# Side chains at a TfoX interface: a minibinder, mutant by mutant

The target is a TfoX N-terminal domain-containing protein from Pseudomonadota: MRARSEYLDWLIDELAPLGPIRARRMFGAWGLYCDEAFFAIVDDDVLYLKADDVSRAAFVAAATRPFSYAVRGKTQTMSYYTLPDAALDDTSELLRWARTAFEAALRAQATKRKS

The starting design is a 76-residue minibinder: GLSPEEKAAKKEIEKMEANAPKPEEAKHPNQATKEDYANMIEVLEKDDADDKKLFALLYARSQGVLPEAFYSLLNP

Structure prediction before any mutation:
């Protein structure tokens, strides 16, 4: 059983002003939920924040990197982005970026589909 | 709603969940547990394409293989 790292515990404490945070295991990573909206992952002590069509440009403009992984030799790139290094040292900036991700997660929840 | 291929992936994940150990029963750090599969099922039910793809990639990275049933989650 992989235990929660000190980094993850620190992040949860720092993000508490955003709302009720829950961390769940996701195949070797941790998924972060705020008010039951999935908005981030922590993978090997790297935070990746959900972005959508509304918010992606801000992450790209900040030169952050998306999560990616190759399957069958094809790189799959996700709309989940790291933060600028300076933001991890500044609680107000960390919360601003995390709120951006939370808002993207809320927009995703507002979309409904029927089979 | 889920495509027929996504419904098939969900059925496969439900089988994997049923056969997986509980979190407290896991013997290795990288062993997938009922919690991992339950979280994946919740993501499928929310029908968010980016999140479905993310979970498929996390699975493949952790397990070293992506089951054929999960390929529909990578791209429409």
């Amino acid at each position: 059983m992989r235990a929660r790292s000190e980094y993850l515990d620190w992040l949860i404490d720092e993000l508490a002003p955003l709302g009720p945070i829950r961390a769940r295991r996701m195949f070797g990573a941790w998924g972060l939920y705020c008010d039951e909206a999935f908005f981030a992952i922590v993978d090997d002590d790297v935070l990746y924040l959900k972005a959508d069509d509304v918010s992606r440009a801000a992450f790209v403009a900040a030169a952050t990197r998306p999560f990616s992984y190759a399957v069958r030799g094809k790189t799959q790139t996700m709309s989940y982005y790291t933060l600028p290094d300076a933001a991890l040292d500044d609680t107000s900036e960390l919360l601003r970026w995390a709120r951006t991700a939370f808002e993207a997660a809320l927009r995703a929840q507002a979309t409904k589909r029927k089979s | 709603g889920l495509s027929p291929e996504e419904k098939a992936a969900k059925k496969e994940i439900e089988k994997m969940e049923a056969n997986a150990p509980k979190p407290e029963e896991a013997k290795h750090p990288n062993q997938a547990t009922k919690e991992d599969y339950a979280n994946m099922i919740e993501v499928l039910e929310k029908d968010d394409a980016d999140d479905k793809k993310l979970f498929a990639l996390l699975y493949a990275r952790s397990q070293g293989v992506l089951p054929e049933a999960f390929y529909s989650l990578l791209n429409p």

The binder's second and third helices surround the target's loop residue F27. Helix 3 also covers a hydrophobic patch formed by target residues A29, F38, I41, F67, M78 and Y80, with salt bridges to the target's K50 and D43. Helix 4 lies against the target's V71 and R72.

All structures and binding changes here come from a structure prediction model, not from measurements. Each mutant is built on the best design so far, the parent, and compared with it.

## Beside the target's K112 and R72

Q: What does D to G at position 47 do?

A: Predicted affinity increases sharply, and this mutant becomes the parent. The aspartate, in the loop between helices 2 and 3, only grazes the target's R113, whereas glycine makes a backbone hydrogen bond to the target's K112. Binder D48 also settles against target A108, though binder E68 loses its salt bridge to target R72. Glycine allows unusual backbone angles, which may let the loop fit better.

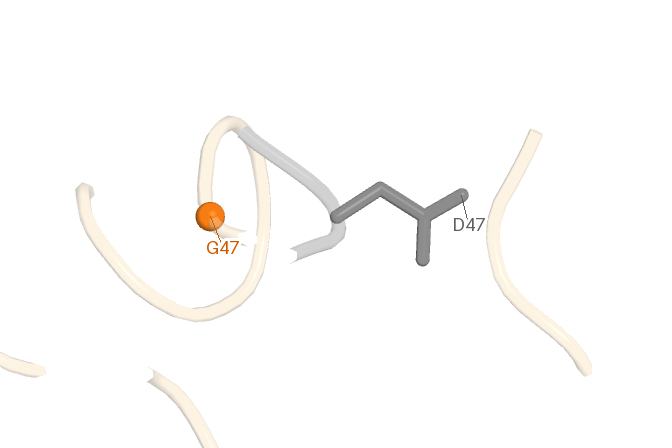
D to G at position 47, with the old binder overlaid on the new pose; close-ups show old side chains in gray, new ones in orange and target residues in blue, though none is near enough here. Only one of the repeated predictions is pictured each time, with dashes for its possible hydrogen bonds; a bond that most other predictions lack is treated as absent in the text.

Q: How about Y to D at position 71, in helix 4?

A: The predicted effect is neutral, so the parent stays. Tyrosine rests against the target's R72, and aspartate forms a salt bridge with it instead. One interaction seems to make up for the other.

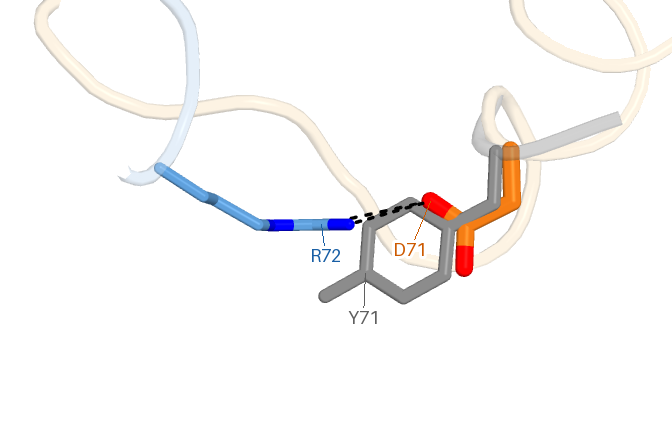
Y to D at position 71, beside target R72.

## Around the target's F27 and hydrophobic patch

Q: What happens with D to K at position 36 plus L to D at position 54?

A: The mutant badly underperforms in silico, and the model cannot place it reliably, so its contacts are unknown. In the parent, D36 of helix 2 pairs with target R2 and hydrogen-bonds to the backbone of target F27. L54 of helix 3 nestles among the target's F38, I41, F67, M78 and Y80. Reversing a charge near arginine and burying a carboxylate could each be costly.

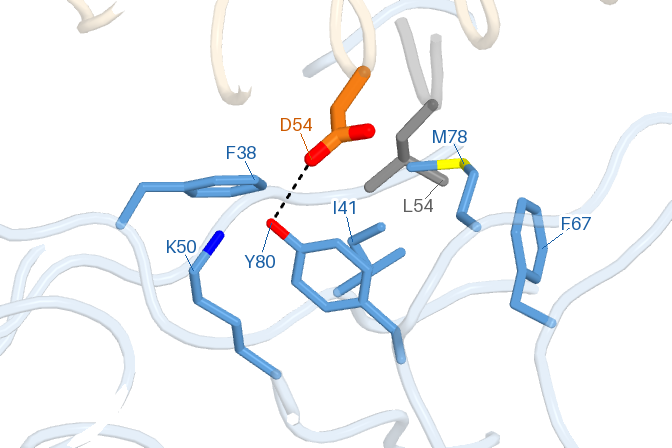
L to D at position 54, among target F38, I41, K50, F67, M78 and Y80.

Q: And M to E at position 40 with F to L at position 55?

A: The modelled interaction gets much weaker. In the parent, M40 of helix 2 touches target F27 and F55 of helix 3 touches target M26. Each new residue reaches both, and E40 adds a hydrogen bond to F27's backbone. However, binder A32 loses target F27 and binder E35 loses target R25. A charge in these greasy surroundings may cost more than it returns, but the leucine could share the blame.

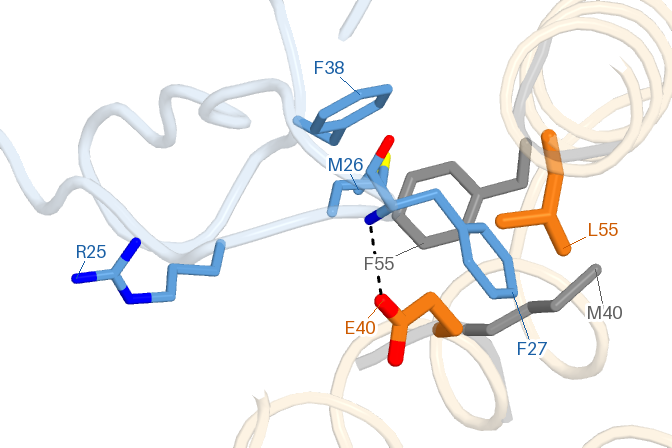
M to E at position 40 and F to L at position 55, with target R25, M26, F27 and F38.

Q: How does P to Y at position 29 fare?

A: Predicted affinity decreases. The backbone of this loop proline hydrogen-bonds to the target's R2, while tyrosine simply leans on that arginine. Binder L57 also loses contact with target F67. The missing bond, or the loss of proline's rigidity, may be responsible.

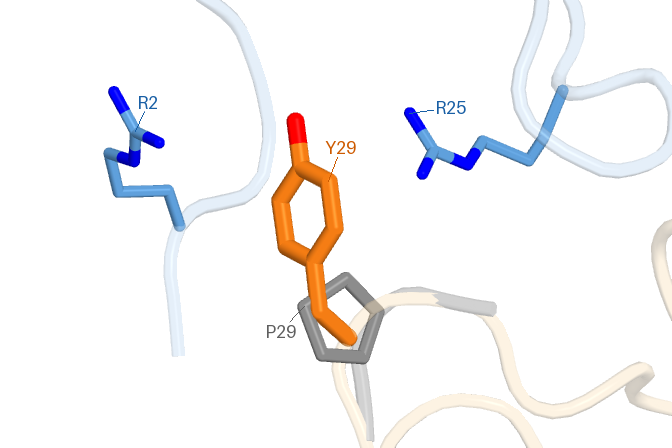
P to Y at position 29, near target R2 and R25.

Q: What comes of D to L at position 36 with E to G at position 45?

A: These helix 2 replacements are predicted to destabilize the complex greatly. Leucine still touches target F27 but gives up aspartate's hydrogen bond to it and the salt bridge to target R2. At position 45, a backbone hydrogen bond to target K112 fades to a glancing contact. Both the lost polar bonds and glycine's tendency to loosen helices are plausible causes.

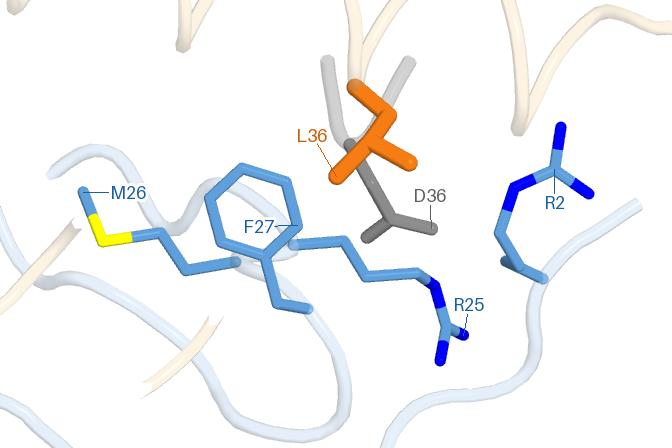
D to L at position 36, with target R2, R25, M26 and F27.

Q: What about M to F at position 40 with F to M at position 55?

A: The modelled interaction gets stronger, and this mutant is the new parent. Position 40 keeps its contact with target F27, while M55 reaches both M26 and F27 of the target, where F55 meets only M26. An aromatic neighbour for F27 and a flexible methionine alongside may fit more snugly, though neither replacement is tested alone.

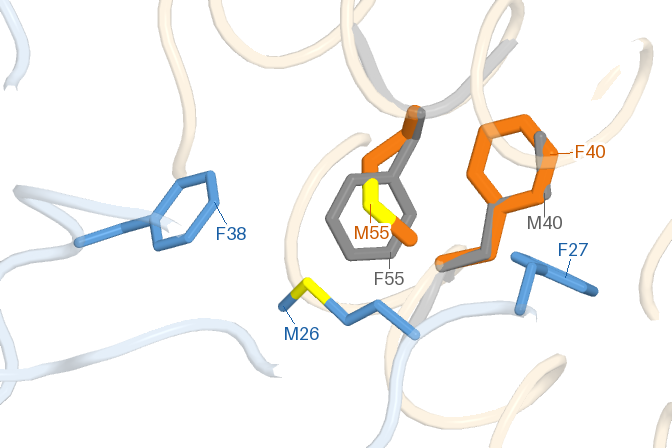
M to F at position 40 and F to M at position 55, with target M26, F27 and F38.

Q: What is the effect of L to V at position 58?

A: The predicted effect is negative. This helix 3 leucine spans the target's A29 and F67, and valine keeps only F67. The shorter side chain probably leaves the patch underfilled, and valine is also less at home in a helix.

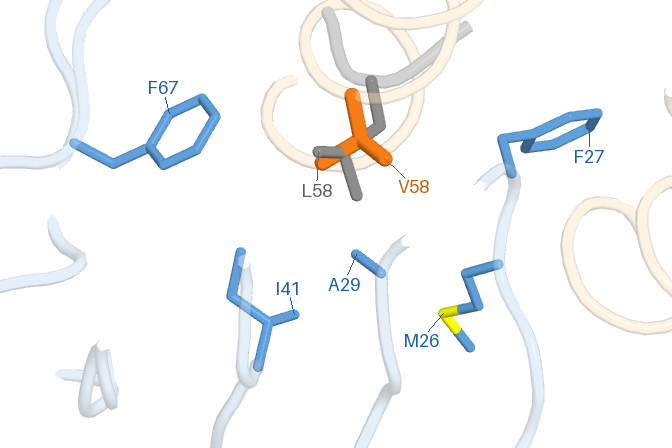
L to V at position 58, facing target F27, A29, I41 and F67.

## Near the target's R25

Q: How does E to S at position 35 compare?

A: Predicted affinity is essentially unchanged, and the parent is kept. The helix 2 glutamate lies against the target's R25, while serine finds no consistent partner. That contact appears dispensable.

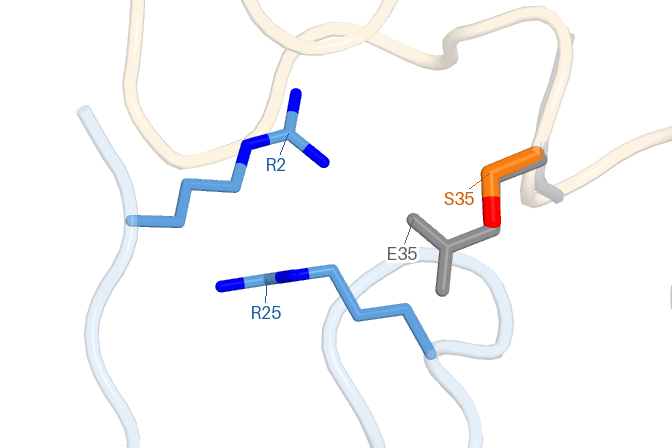
E to S at position 35, near target R2 and R25.

Q: And P to E at position 23?

A: It performs on a par with the parent in silico and is not adopted. The loop proline only brushes target M1, whereas glutamate forms a salt bridge with target R25. Surface ion pairs compete with water, which may explain why this one adds so little.

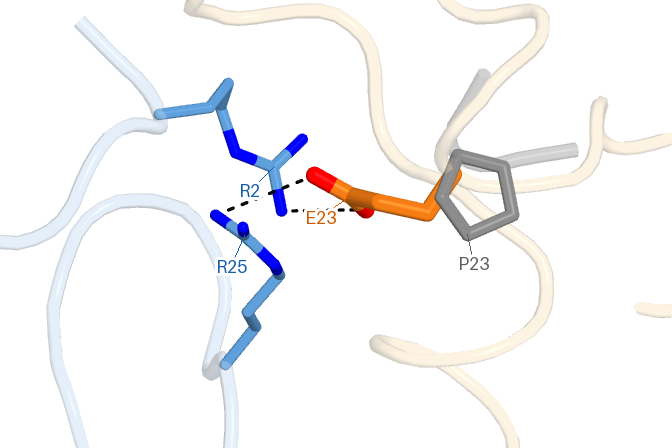
P to E at position 23, near target R2 and R25.

## Along helix 3 and back to the target's F27

Q: What follows from P to Q at position 29 plus L to W at position 57?

A: Predicted affinity decreases steeply. P29 has no lasting contact in this parent, and glutamine gains a backbone hydrogen bond to target R25. In helix 3, tryptophan keeps leucine's contacts with target F67 and M78 but trades target Q76 for Y69. Binder K53 also loses target Q76, and binder L58 loses target F67. The bulky ring may displace its neighbours, although removing the proline could hurt too, as the earlier tyrosine mutant suggests.

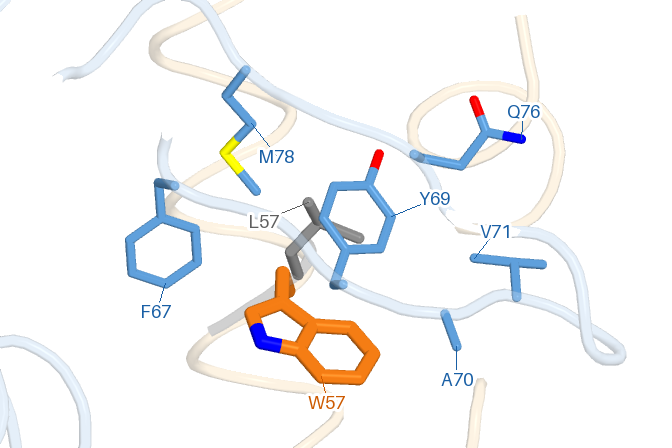
L to W at position 57, among target F67, Y69, V71, Q76 and M78.

Q: What does A to S at position 32 do?

A: The modelled interaction holds steady, and the parent stays. Both residues sit against target F27, so this loop position seems to accept either small side chain.

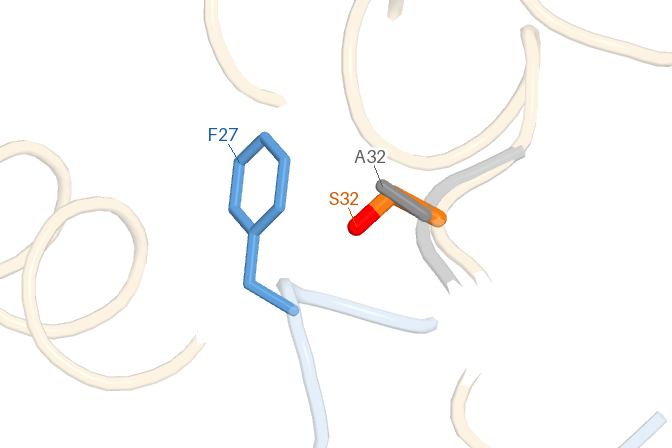
A to S at position 32, beside target F27.

Q: How do D to E at position 48 and L to T at position 58 fare together?

A: The predicted effect is strongly negative. In the loop, E48 still touches target A108 but lacks aspartate's salt bridge to target K50. T58 only skims the patch where leucine contacts target A29 and F67. That echoes the valine result, but the lost salt bridge may also contribute.

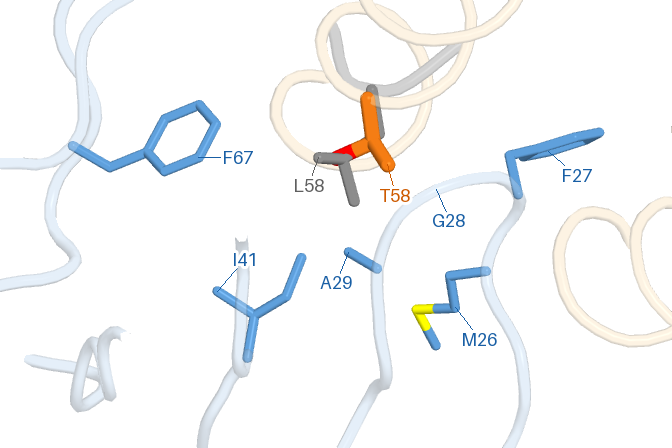
L to T at position 58, facing target M26, F27, A29, I41 and F67.

Q: What about D to H at position 50?

A: Predicted affinity stays about level, so the parent is retained. The aspartate in helix 3 makes only marginal contacts, and histidine comes to rest on target S79. This position appears to lie at the rim of the site.

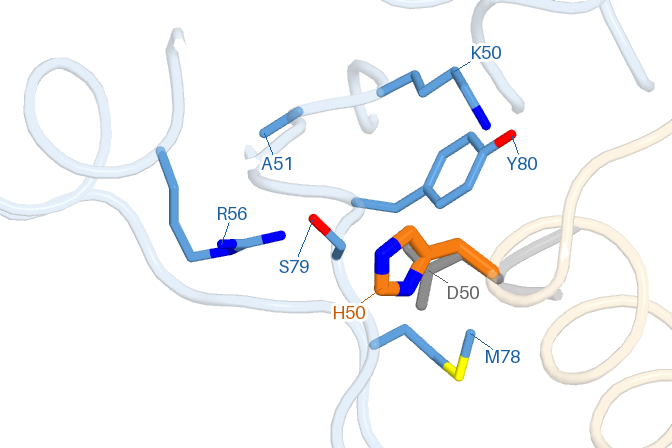
D to H at position 50, near target K50, M78, S79 and Y80.

Q: What happens with N to S at position 39 plus S to A at position 62?

A: The mutant roughly ties with the parent in silico and is set aside. In helix 2, S39 loses asparagine's contact with target R24 but still touches target M26 and hydrogen-bonds to the backbone of target R25. In helix 3, A62 meets target F27 as serine does. Keeping most contacts probably accounts for the tie.

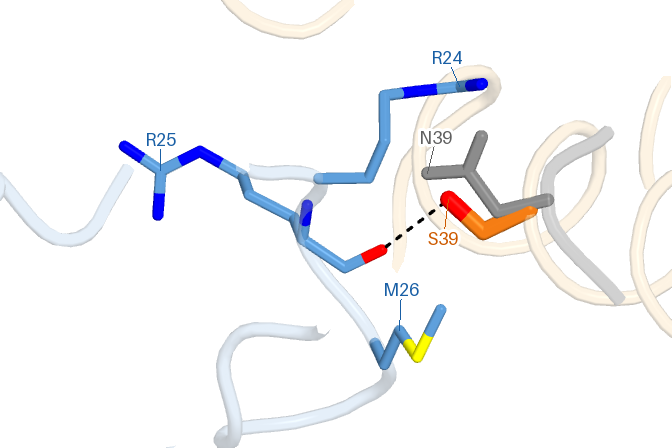
N to S at position 39, with target R24, R25 and M26.

Q: And F to M at position 40 with L to W at position 58?

A: The pair is predicted to destabilize the complex. M40 touches target F27 as phenylalanine does, but binder M55 no longer reaches it. Tryptophan retains the target's A29 and F67 and adds its I41 and D43. The large ring may crowd the patch, or methionine may undo the earlier gain; this mutant cannot separate the two.

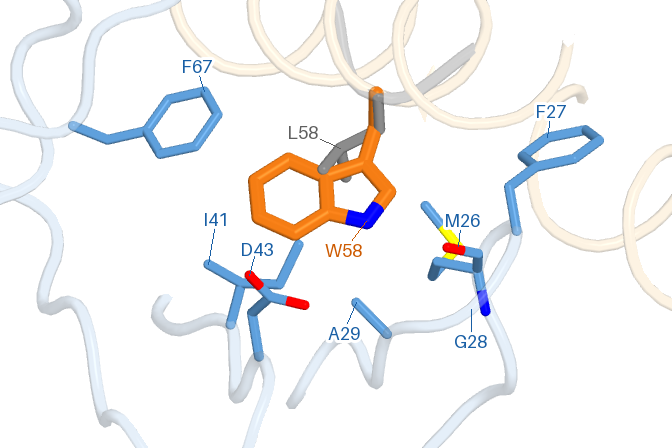
L to W at position 58, facing target A29, I41, D43 and F67.

## The whole interface

The best design carries D to G at position 47, M to F at position 40 and F to M at position 55, and it far outperforms the start in silico, with a confidently predicted interface.

Its sequence is: GLSPEEKAAKKEIEKMEANAPKPEEAKHPNQATKEDYANFIEVLEKGDADDKKLMALLYARSQGVLPEAFYSLLNP

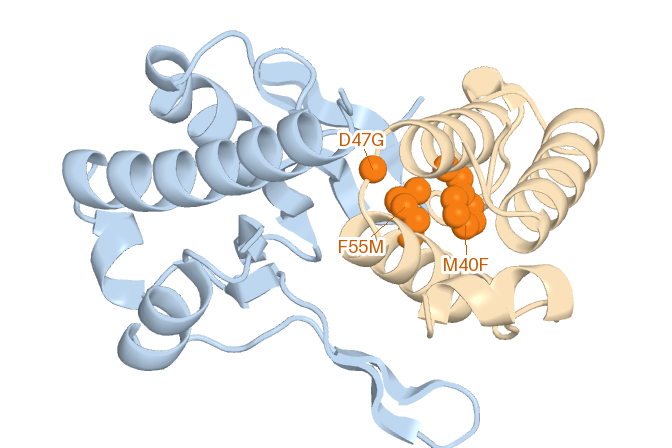
The final complex, with the target in pale blue, the binder in pale orange and side chains that differ from the start as orange spheres.

The predictions favor a binder that wraps the target's M26 and F27 in nonpolar side chains, with F40 and M55 the best pairing tried. Binder leucines 54, 57 and 58 cover the adjacent hydrophobic patch. The evidence is cleanest at position 58, where valine alone lowers predicted affinity.

Around that core, the favored binder has glycine at 47 and proline at 29. It also keeps D36 bonded to the target's backbone, D48 and D51 paired with target K50, and R61 paired with target D43, although none of these charged residues is tested alone. Positions 23, 32, 35, 39, 50, 62 and 71 tolerate the replacements tried without a clear gain.

Largely on the evidence of double mutants, the predictions argue against charges at binder positions 40 and 54, a small polar residue at 58, and tryptophan at 57 or 58. They favor well-fitted hydrophobic side chains in the centre over extra contacts at the rim.